# A nanobody meets a heavy metal transporter

An arginine projected from a helix of our target, a heavy metal transporter from Pseudomonadota, offering a binder both a positive charge and a long flank to lean against. All structures and binding effects here were model predictions, and experiments might tell a different story.

The target: MYSFNVHGIGCGTCVRKITAAINNFDDEAVVEVDVAGGVVGVDSELEPREIRRVIEDAGYAVSAGAGAAQ

The starting nanobody: QVQLQESGGGLVQTGGSLRLSCKASGRTDNIDTMAWSRQAPGKQREFVASIRVGDGATYYSGSVKGRFTVSRDNAKETVYLQMNDLKPEDSAVYYCAALVIRVTGTIYIAAIYWGRGTQVTVSS

Here is the predicted structure of the unmutated complex.
């Protein structure tokens, strides 16, 4: 699982959007969102750079240094 | 875990109608949204329609809006796709999907489960 610091997440809508966006590229992906902490965890076979790009293309800014494995 | 079973696909003439069904079973109590997507040969899978379980809100892709209607029977854990005015470009394998969201404190855990698909073929 890779963790990303993501800006602009404040409700369940972002969970739906991010999960759907990741699933377009990995249909077995699991997404974990800590809304209060602004952290998105992704369990996927995609590489961290690909996950970051997908999150950004969905409309959410991702902080530098994101994608650390947990 | 959620299992999805699609049915109702088949061969239909241009201008015709078809109704797809998708029954959800297993751990269905955390389903947030049920959706239909489709994939034609040589194309990427594309979103068709969705329905939110909580408030019944529906969403449609531009290519099907006005022709397709998604609905849900809460008692049967079944979602439907009514497809009217069908065109050859609607031919595809149609997949049912369920977005499951679990909430623990401030943490949301989400996954999408997919059915096996049902073929829709629209002849000229």
């Amino acid at each position: 699982m890779y963790s990303f610091n993501v800006h602009g997440i404040g409700c369940g809508t972002c969970v739906r959007k991010i999960t759907a966006a990741i699933n377009n590229f990995d249909d077995e992906a699991v997404v974990e969102v800590d809304v209060a902490g602004g952290v998105v965890g992704v369990d996927s076979e995609l590489e961290p750079r690909e996950i970051r790009r997908v999150i950004e293309d969905a409309g959410y800014a991702v902080s530098a240094g994101a994608g650390a494995a947990q | 875990q959620v299992q999805l079973q699609e049915s109702g696909g088949g061969l239909v003439q241009t201008g015709g109608s078809l109704r797809l069904s998708c029954k959800a079973s297993g751990r269905t109590d955390n389903i947030d949204t049920m959706a239909w997507s489709r994939q034609a040969p040589g194309k990427q899978r594309e979103f068709v329609a969705s329905i939110r379980v909580g408030d019944g809100a529906t969403y449609y892709s531009g290519s099907v809006k006005g022709r397709f209607t998604v609905s849900r029977d809460n008692a049967k854990e079944t979602v439907y796709l009514q497809m009217n005015d069908l065109k050859p470009e609607d031919s595809a394998v149609y997949y049912c999907a369920a977005l499951v969201i679990r909430v623990t404190g401030t943490i949301y855990i989400a996954a999408i489960y997919w059915g096996r698909g049902t073929q829709v073929t629209v002849s000229s």

That arginine, Arg16, met the binder's Asp32, Arg52 and Leu99. Nearby, the binder's CDR3 loop formed backbone hydrogen bonds with target Val31, Val33 and Val35. Each mutant was built from and compared with the best design so far, which I'll call the reference.

## D32N and T33Q

Binder Asp32 formed a salt bridge with target Arg16, while Thr33 had no lasting contact. Swapping both was predicted to impair binding severely, and no reliable pose emerged. Neutralizing the aspartate was a plausible cause.

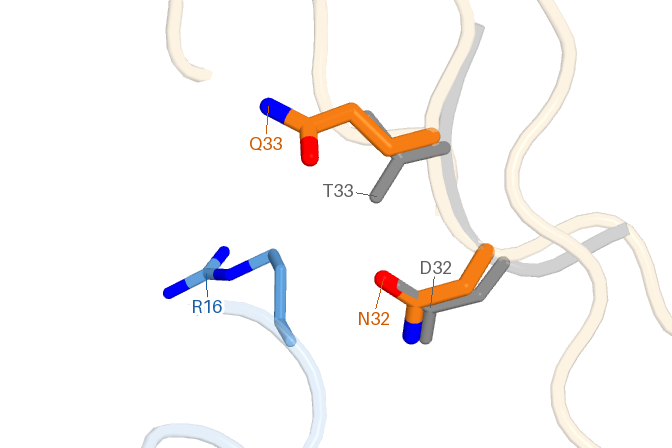
D32N and T33Q near target Arg16, with old side chains gray, new ones orange and target residues blue. Here and below, any dashes link polar atoms that lie close in one sampled model; the text goes by what most predictions agree on, which may be fewer bonds.

## T33I and I112L

This mutant changed the binder's noncontacting Thr33 along with Ile112, which rested against target Thr19 and Asn23. The predicted loss was large, and the pose uncertain. Leucine's different branching may have suited the helix poorly.

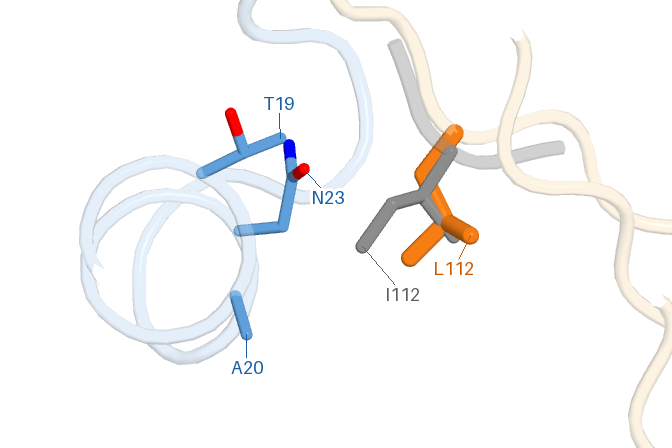
I112L beside target Thr19, Ala20 and Asn23.

## I101M and T106S

Binder Ile101 grazed target Val15 and Arg16; Thr106 hydrogen-bonded to Asp34 and Val35 and touched Ala36. The swaps were predicted to improve binding, and this mutant became the reference. Ser106 preserved threonine's contacts, Met101 settled against target Val15, and binder Tyr108 gained target Gly12. Flexible methionine perhaps reached the helix more easily.

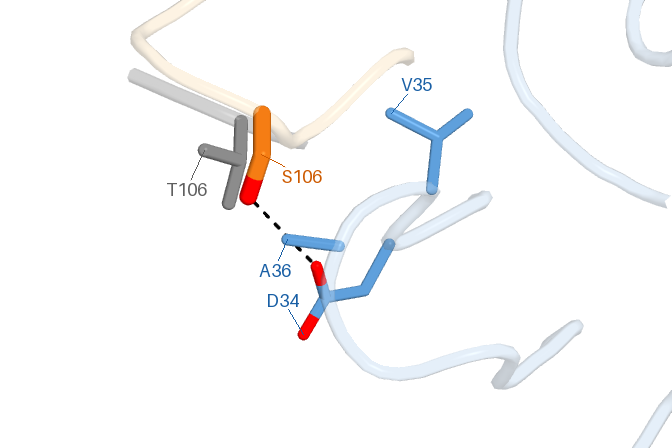
T106S beside target Asp34, Val35 and Ala36.

## I107T and I109T

Both binder isoleucines touched target Glu32, and Ile107 also met Asp34. With threonines, the modelled interface deteriorated sharply. Thr107 kept only Glu32, Thr109 merely brushed the strand, and binder Leu99 lost target Thr19. Even this acidic stretch apparently favored larger, nonpolar neighbors.

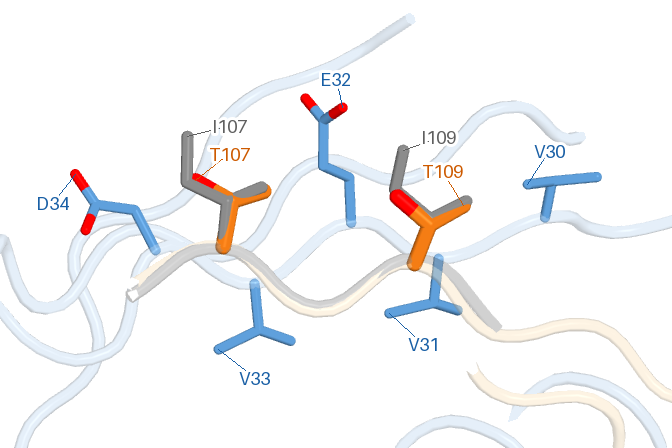
I107T and I109T along target Val30 through Asp34.

## G54S and S106T

Binder Gly54 had no steady partner, while Ser106 engaged target Asp34, Val35 and Ala36. Predicted binding was essentially unchanged, so the reference stayed. Thr106 kept those contacts, although binder Arg45 lost its salt bridge to target Asp27, and Leu99 its contact with target Thr19. Either hydroxyl side chain seemed acceptable at 106.

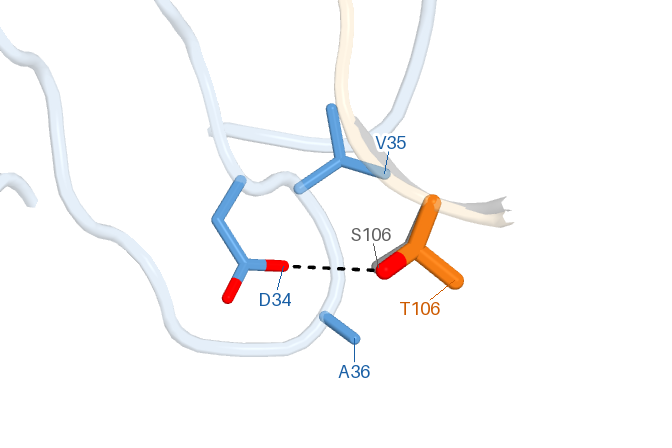
S106T with target Asp34, Val35 and Ala36.

## L99K and A110L

Binder Leu99 lay against target Arg16 and Thr19; Ala110 touched Thr19 and bonded to Val31's backbone. These swaps were expected to reduce affinity greatly, and the pose was unresolved. Lysine may have repelled Arg16, or leucine crowded the paired backbones.

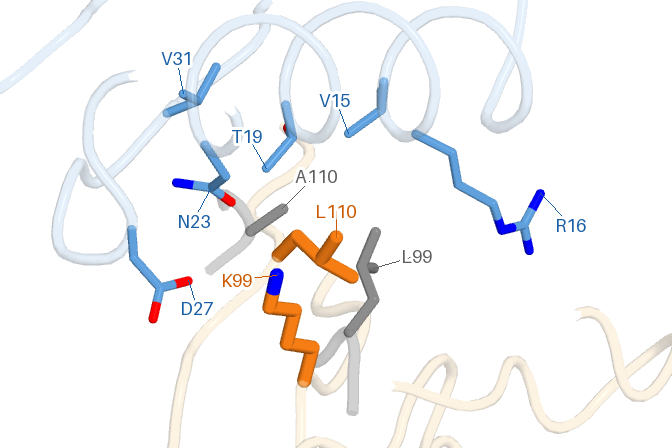
L99K and A110L near target Arg16, Thr19 and Val31.

## D32Y and Y108W

Binder Asp32 paired with target Arg16, while Tyr108 touched Gly12, Val15 and Val35 and bonded to Val33's backbone. A large predicted loss followed, without a dependable structure. The missing charge or tryptophan's bulk could have been responsible.

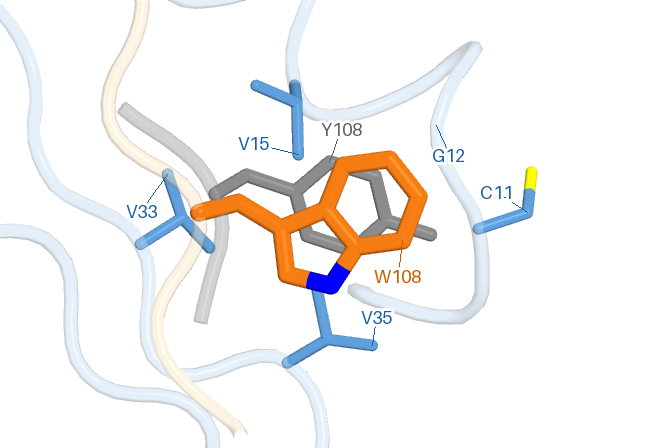
Y108W among target Gly12, Val15, Val33 and Val35.

## M101W and Y108M

Binder Met101 and Tyr108 both leaned on target Val15. Replacing them was predicted to impair binding badly, leaving the placement unclear. A ring at 101 perhaps could not substitute for one at 108.

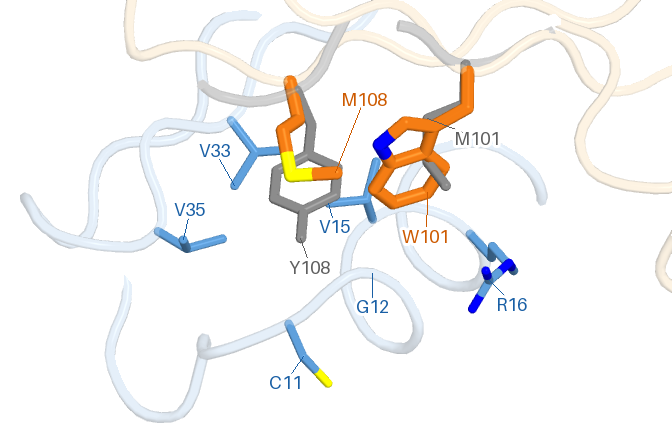
M101W and Y108M laid onto the earlier pose, near target Gly12, Val15 and Arg16.

## G54S and M101I

Binder Gly54 made no regular contact, and Met101 touched target Val15. The modelled interface deteriorated. Ser54 found no partner, Ile101 only skimmed Val15 and Arg16, and binder Arg52 stopped resting against Arg16. Since G54S had appeared in a neutral mutant, suspicion fell on the shorter isoleucine.

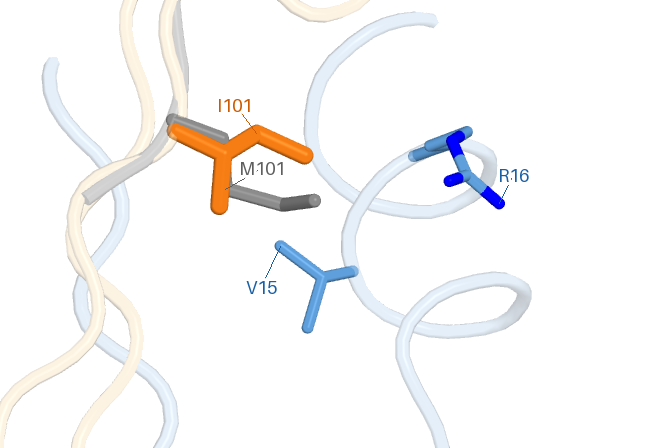
M101I beside target Val15 and Arg16.

## A57N and M101I

Here the binder's Met101, against target Val15, was swapped together with Ala57, which lacked a steady contact. The pair was expected to reduce affinity. Asn57 engaged nothing, and Ile101 again just grazed the helix, strengthening the case for methionine's reach.

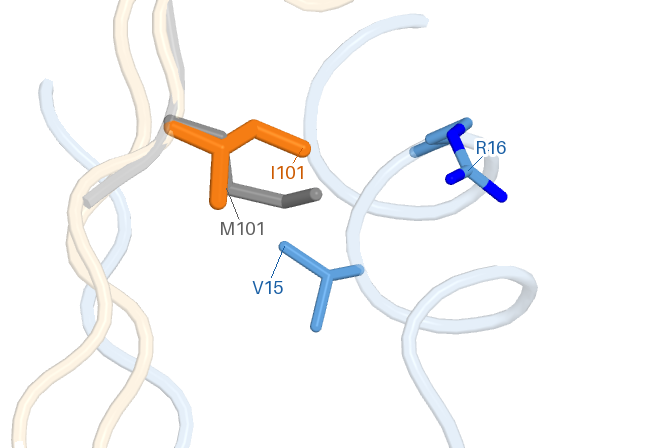
M101I with target Val15 and Arg16.

## Y108L and I109Y

Binder Tyr108 spanned target Gly12, Val15 and Val35, while Ile109 touched Glu32. The predicted loss was severe, with no trustworthy pose. Neighboring side chains in a strand point opposite ways, so the new tyrosine probably could not replace the old.

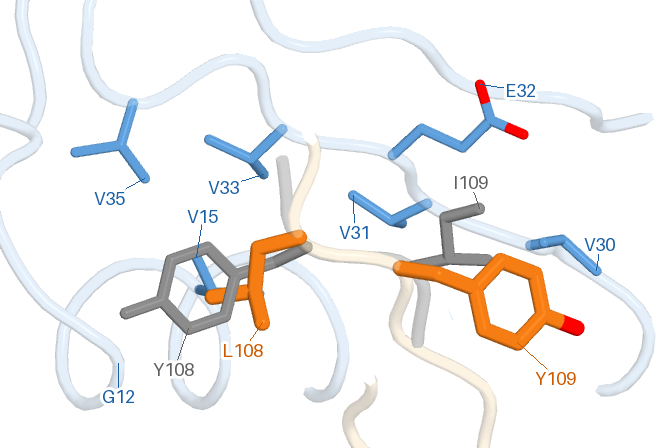
Y108L and I109Y near target Val15, Glu32 and Val35.

## L99M and I112L

Binder Leu99 touched target Arg16 and Thr19, and Ile112 touched Thr19 and Asn23. The modelled interface deteriorated greatly. Met99 retained both partners, but Leu112 kept only Asn23. Shape seemed to matter here, although that small contact change hardly explained so large an effect.

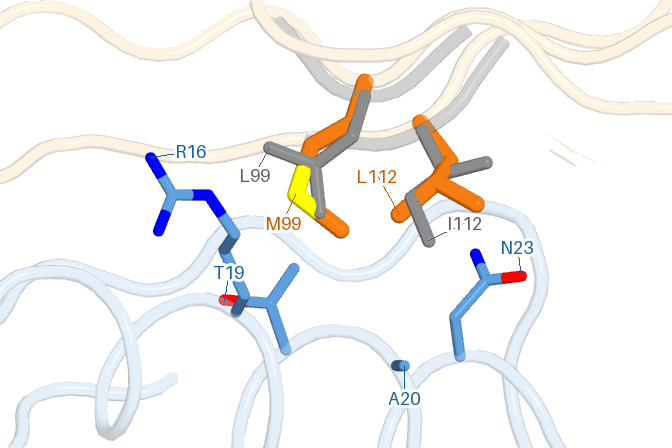
L99M and I112L along target Arg16, Thr19 and Asn23.

## D32H and R52K

Binder Asp32 and Arg52 both touched target Arg16, one with opposite charge and one with like charge. This mutant was expected to reduce affinity sharply and could not be placed reliably. Histidine likely forfeited the salt bridge, while lysine retained the repulsion.

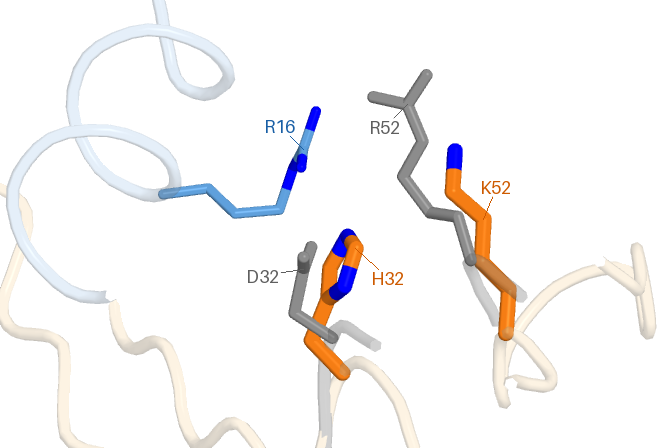
D32H and R52K around target Arg16.

## R52W and L99E

Binder Arg52 and Leu99 shared target Arg16, with Leu99 also reaching Thr19. The swaps were predicted to impair binding heavily, and no clear arrangement emerged. Glutamate's complementary charge may not have repaid lost nonpolar contact, or tryptophan may not have fitted.

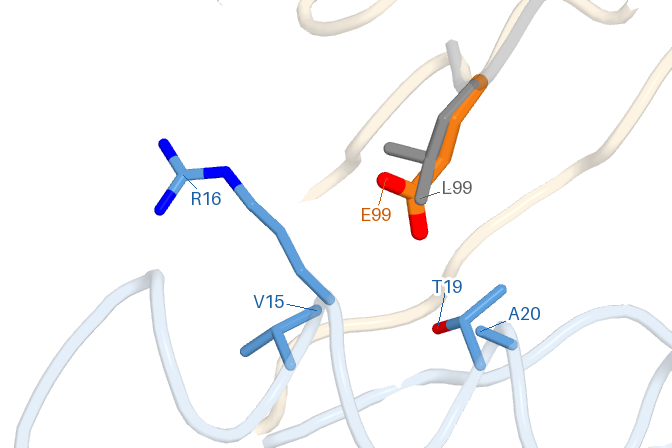
L99E laid onto the earlier pose, near target Arg16 and Thr19.

## L99A and I107R

Binder Leu99 covered target Arg16 and Thr19, while Ile107 lay across Glu32 and Asp34. The result was a steep predicted loss and a doubtful pose. Any attraction between the new arginine and those acids was perhaps outweighed by poorer packing.

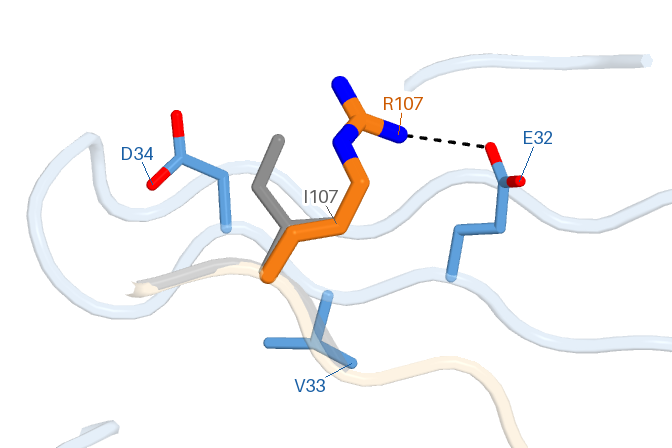
I107R beside target Glu32, Val33 and Asp34.

## T58E and R102P

Neither Thr58 nor Arg102 of the binder steadily touched the target. Their replacement was expected to enhance affinity, giving a new reference. The new residues made no steady contact either, but binder Met101 gained target Gly12, while Ile109 lost target Glu32. Proline might have stiffened CDR3, though contacts alone did not explain the gain.

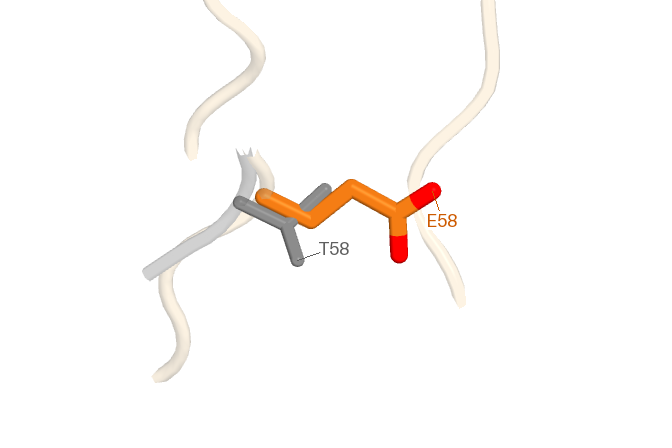
T58E, with no target residue close enough to draw.

## M101I and S106T

Binder Met101 now touched target Gly12, Val15 and Arg16, and Ser106 still engaged Asp34, Val35 and Ala36. Restoring the original residues brought a large predicted loss and an unsettled pose. Earlier mutants pointed to methionine's removal as the likelier cause.

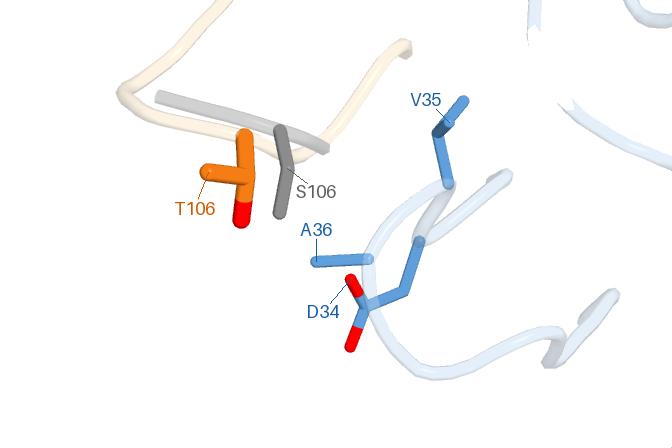
S106T near target Asp34, Val35 and Ala36.

## R52K and A110L

Binder Arg52 lay against target Arg16, and Ala110 met Thr19 and Val31. These swaps were predicted to impair binding strongly, with no convincing placement. Both mutants carrying A110L fared badly, suggesting limited room, though neither isolated it.

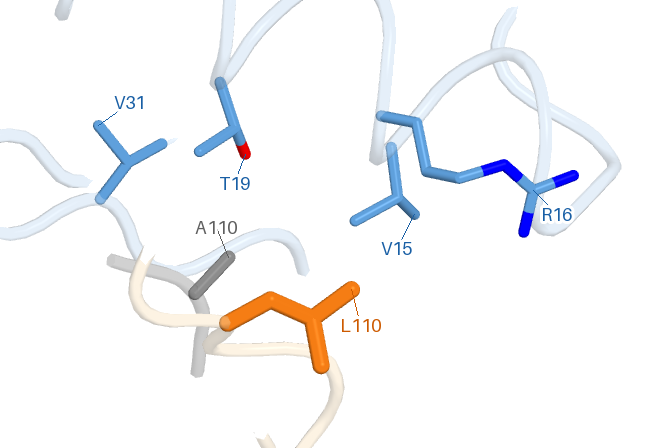
A110L among target Val15, Arg16, Thr19 and Val31.

## D32L and I107V

Binder Asp32 bridged to target Arg16, and Ile107 touched Glu32 and Asp34. The predicted loss was large, and new contacts could not be assigned. Losing the charge pair probably hurt, and the shorter valine may have contributed.

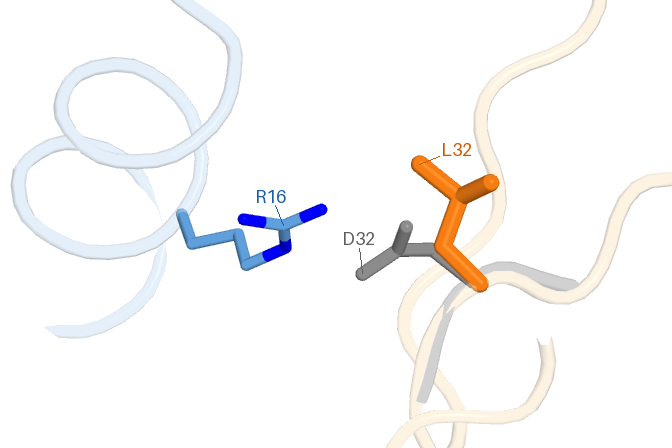
D32L laid onto the earlier pose, beside target Arg16.

## What this target wanted

The best design carried T58E, I101M, R102P and T106S. Its interface was confidently modelled, with a large predicted gain over the start.

Its sequence: QVQLQESGGGLVQTGGSLRLSCKASGRTDNIDTMAWSRQAPGKQREFVASIRVGDGAEYYSGSVKGRFTVSRDNAKETVYLQMNDLKPEDSAVYYCAALVMPVTGSIYIAAIYWGRGTQVTVSS

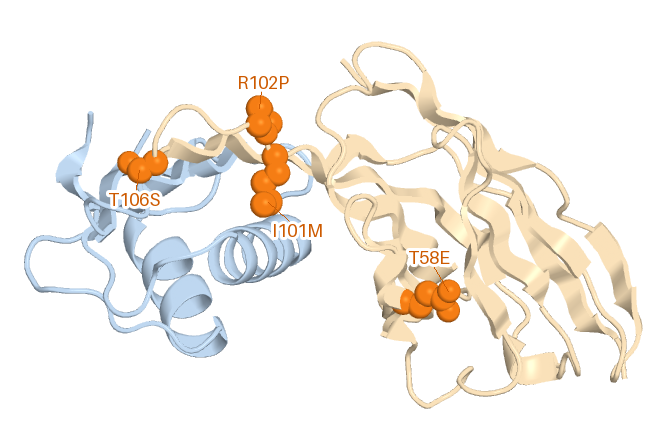
The final complex, with the target pale blue, the binder pale orange and changed side chains as orange spheres.

Along the target's helix, the predictions favored a binder with acidic Asp32 facing Arg16, flexible Met101 reaching Gly12 and Val15, and nonpolar Leu99 and Ile112 around Thr19. Binder Arg52 remained beside Arg16 despite its charge, and Trp114, never swapped, hydrogen-bonded to target Asn23.

Along the target's strand, they favored backbone pairing through binder positions 106, 108 and 110, carrying a small hydroxyl side chain, tyrosine and alanine respectively, with isoleucine at 107.

They disfavored mutants that removed the charge at 32, returned isoleucine to 101, enlarged 110, or replaced Leu99, Ile107, Tyr108 or Ile112, even with similar residues. Because swaps always came in pairs, each of these single-position preferences remained an inference.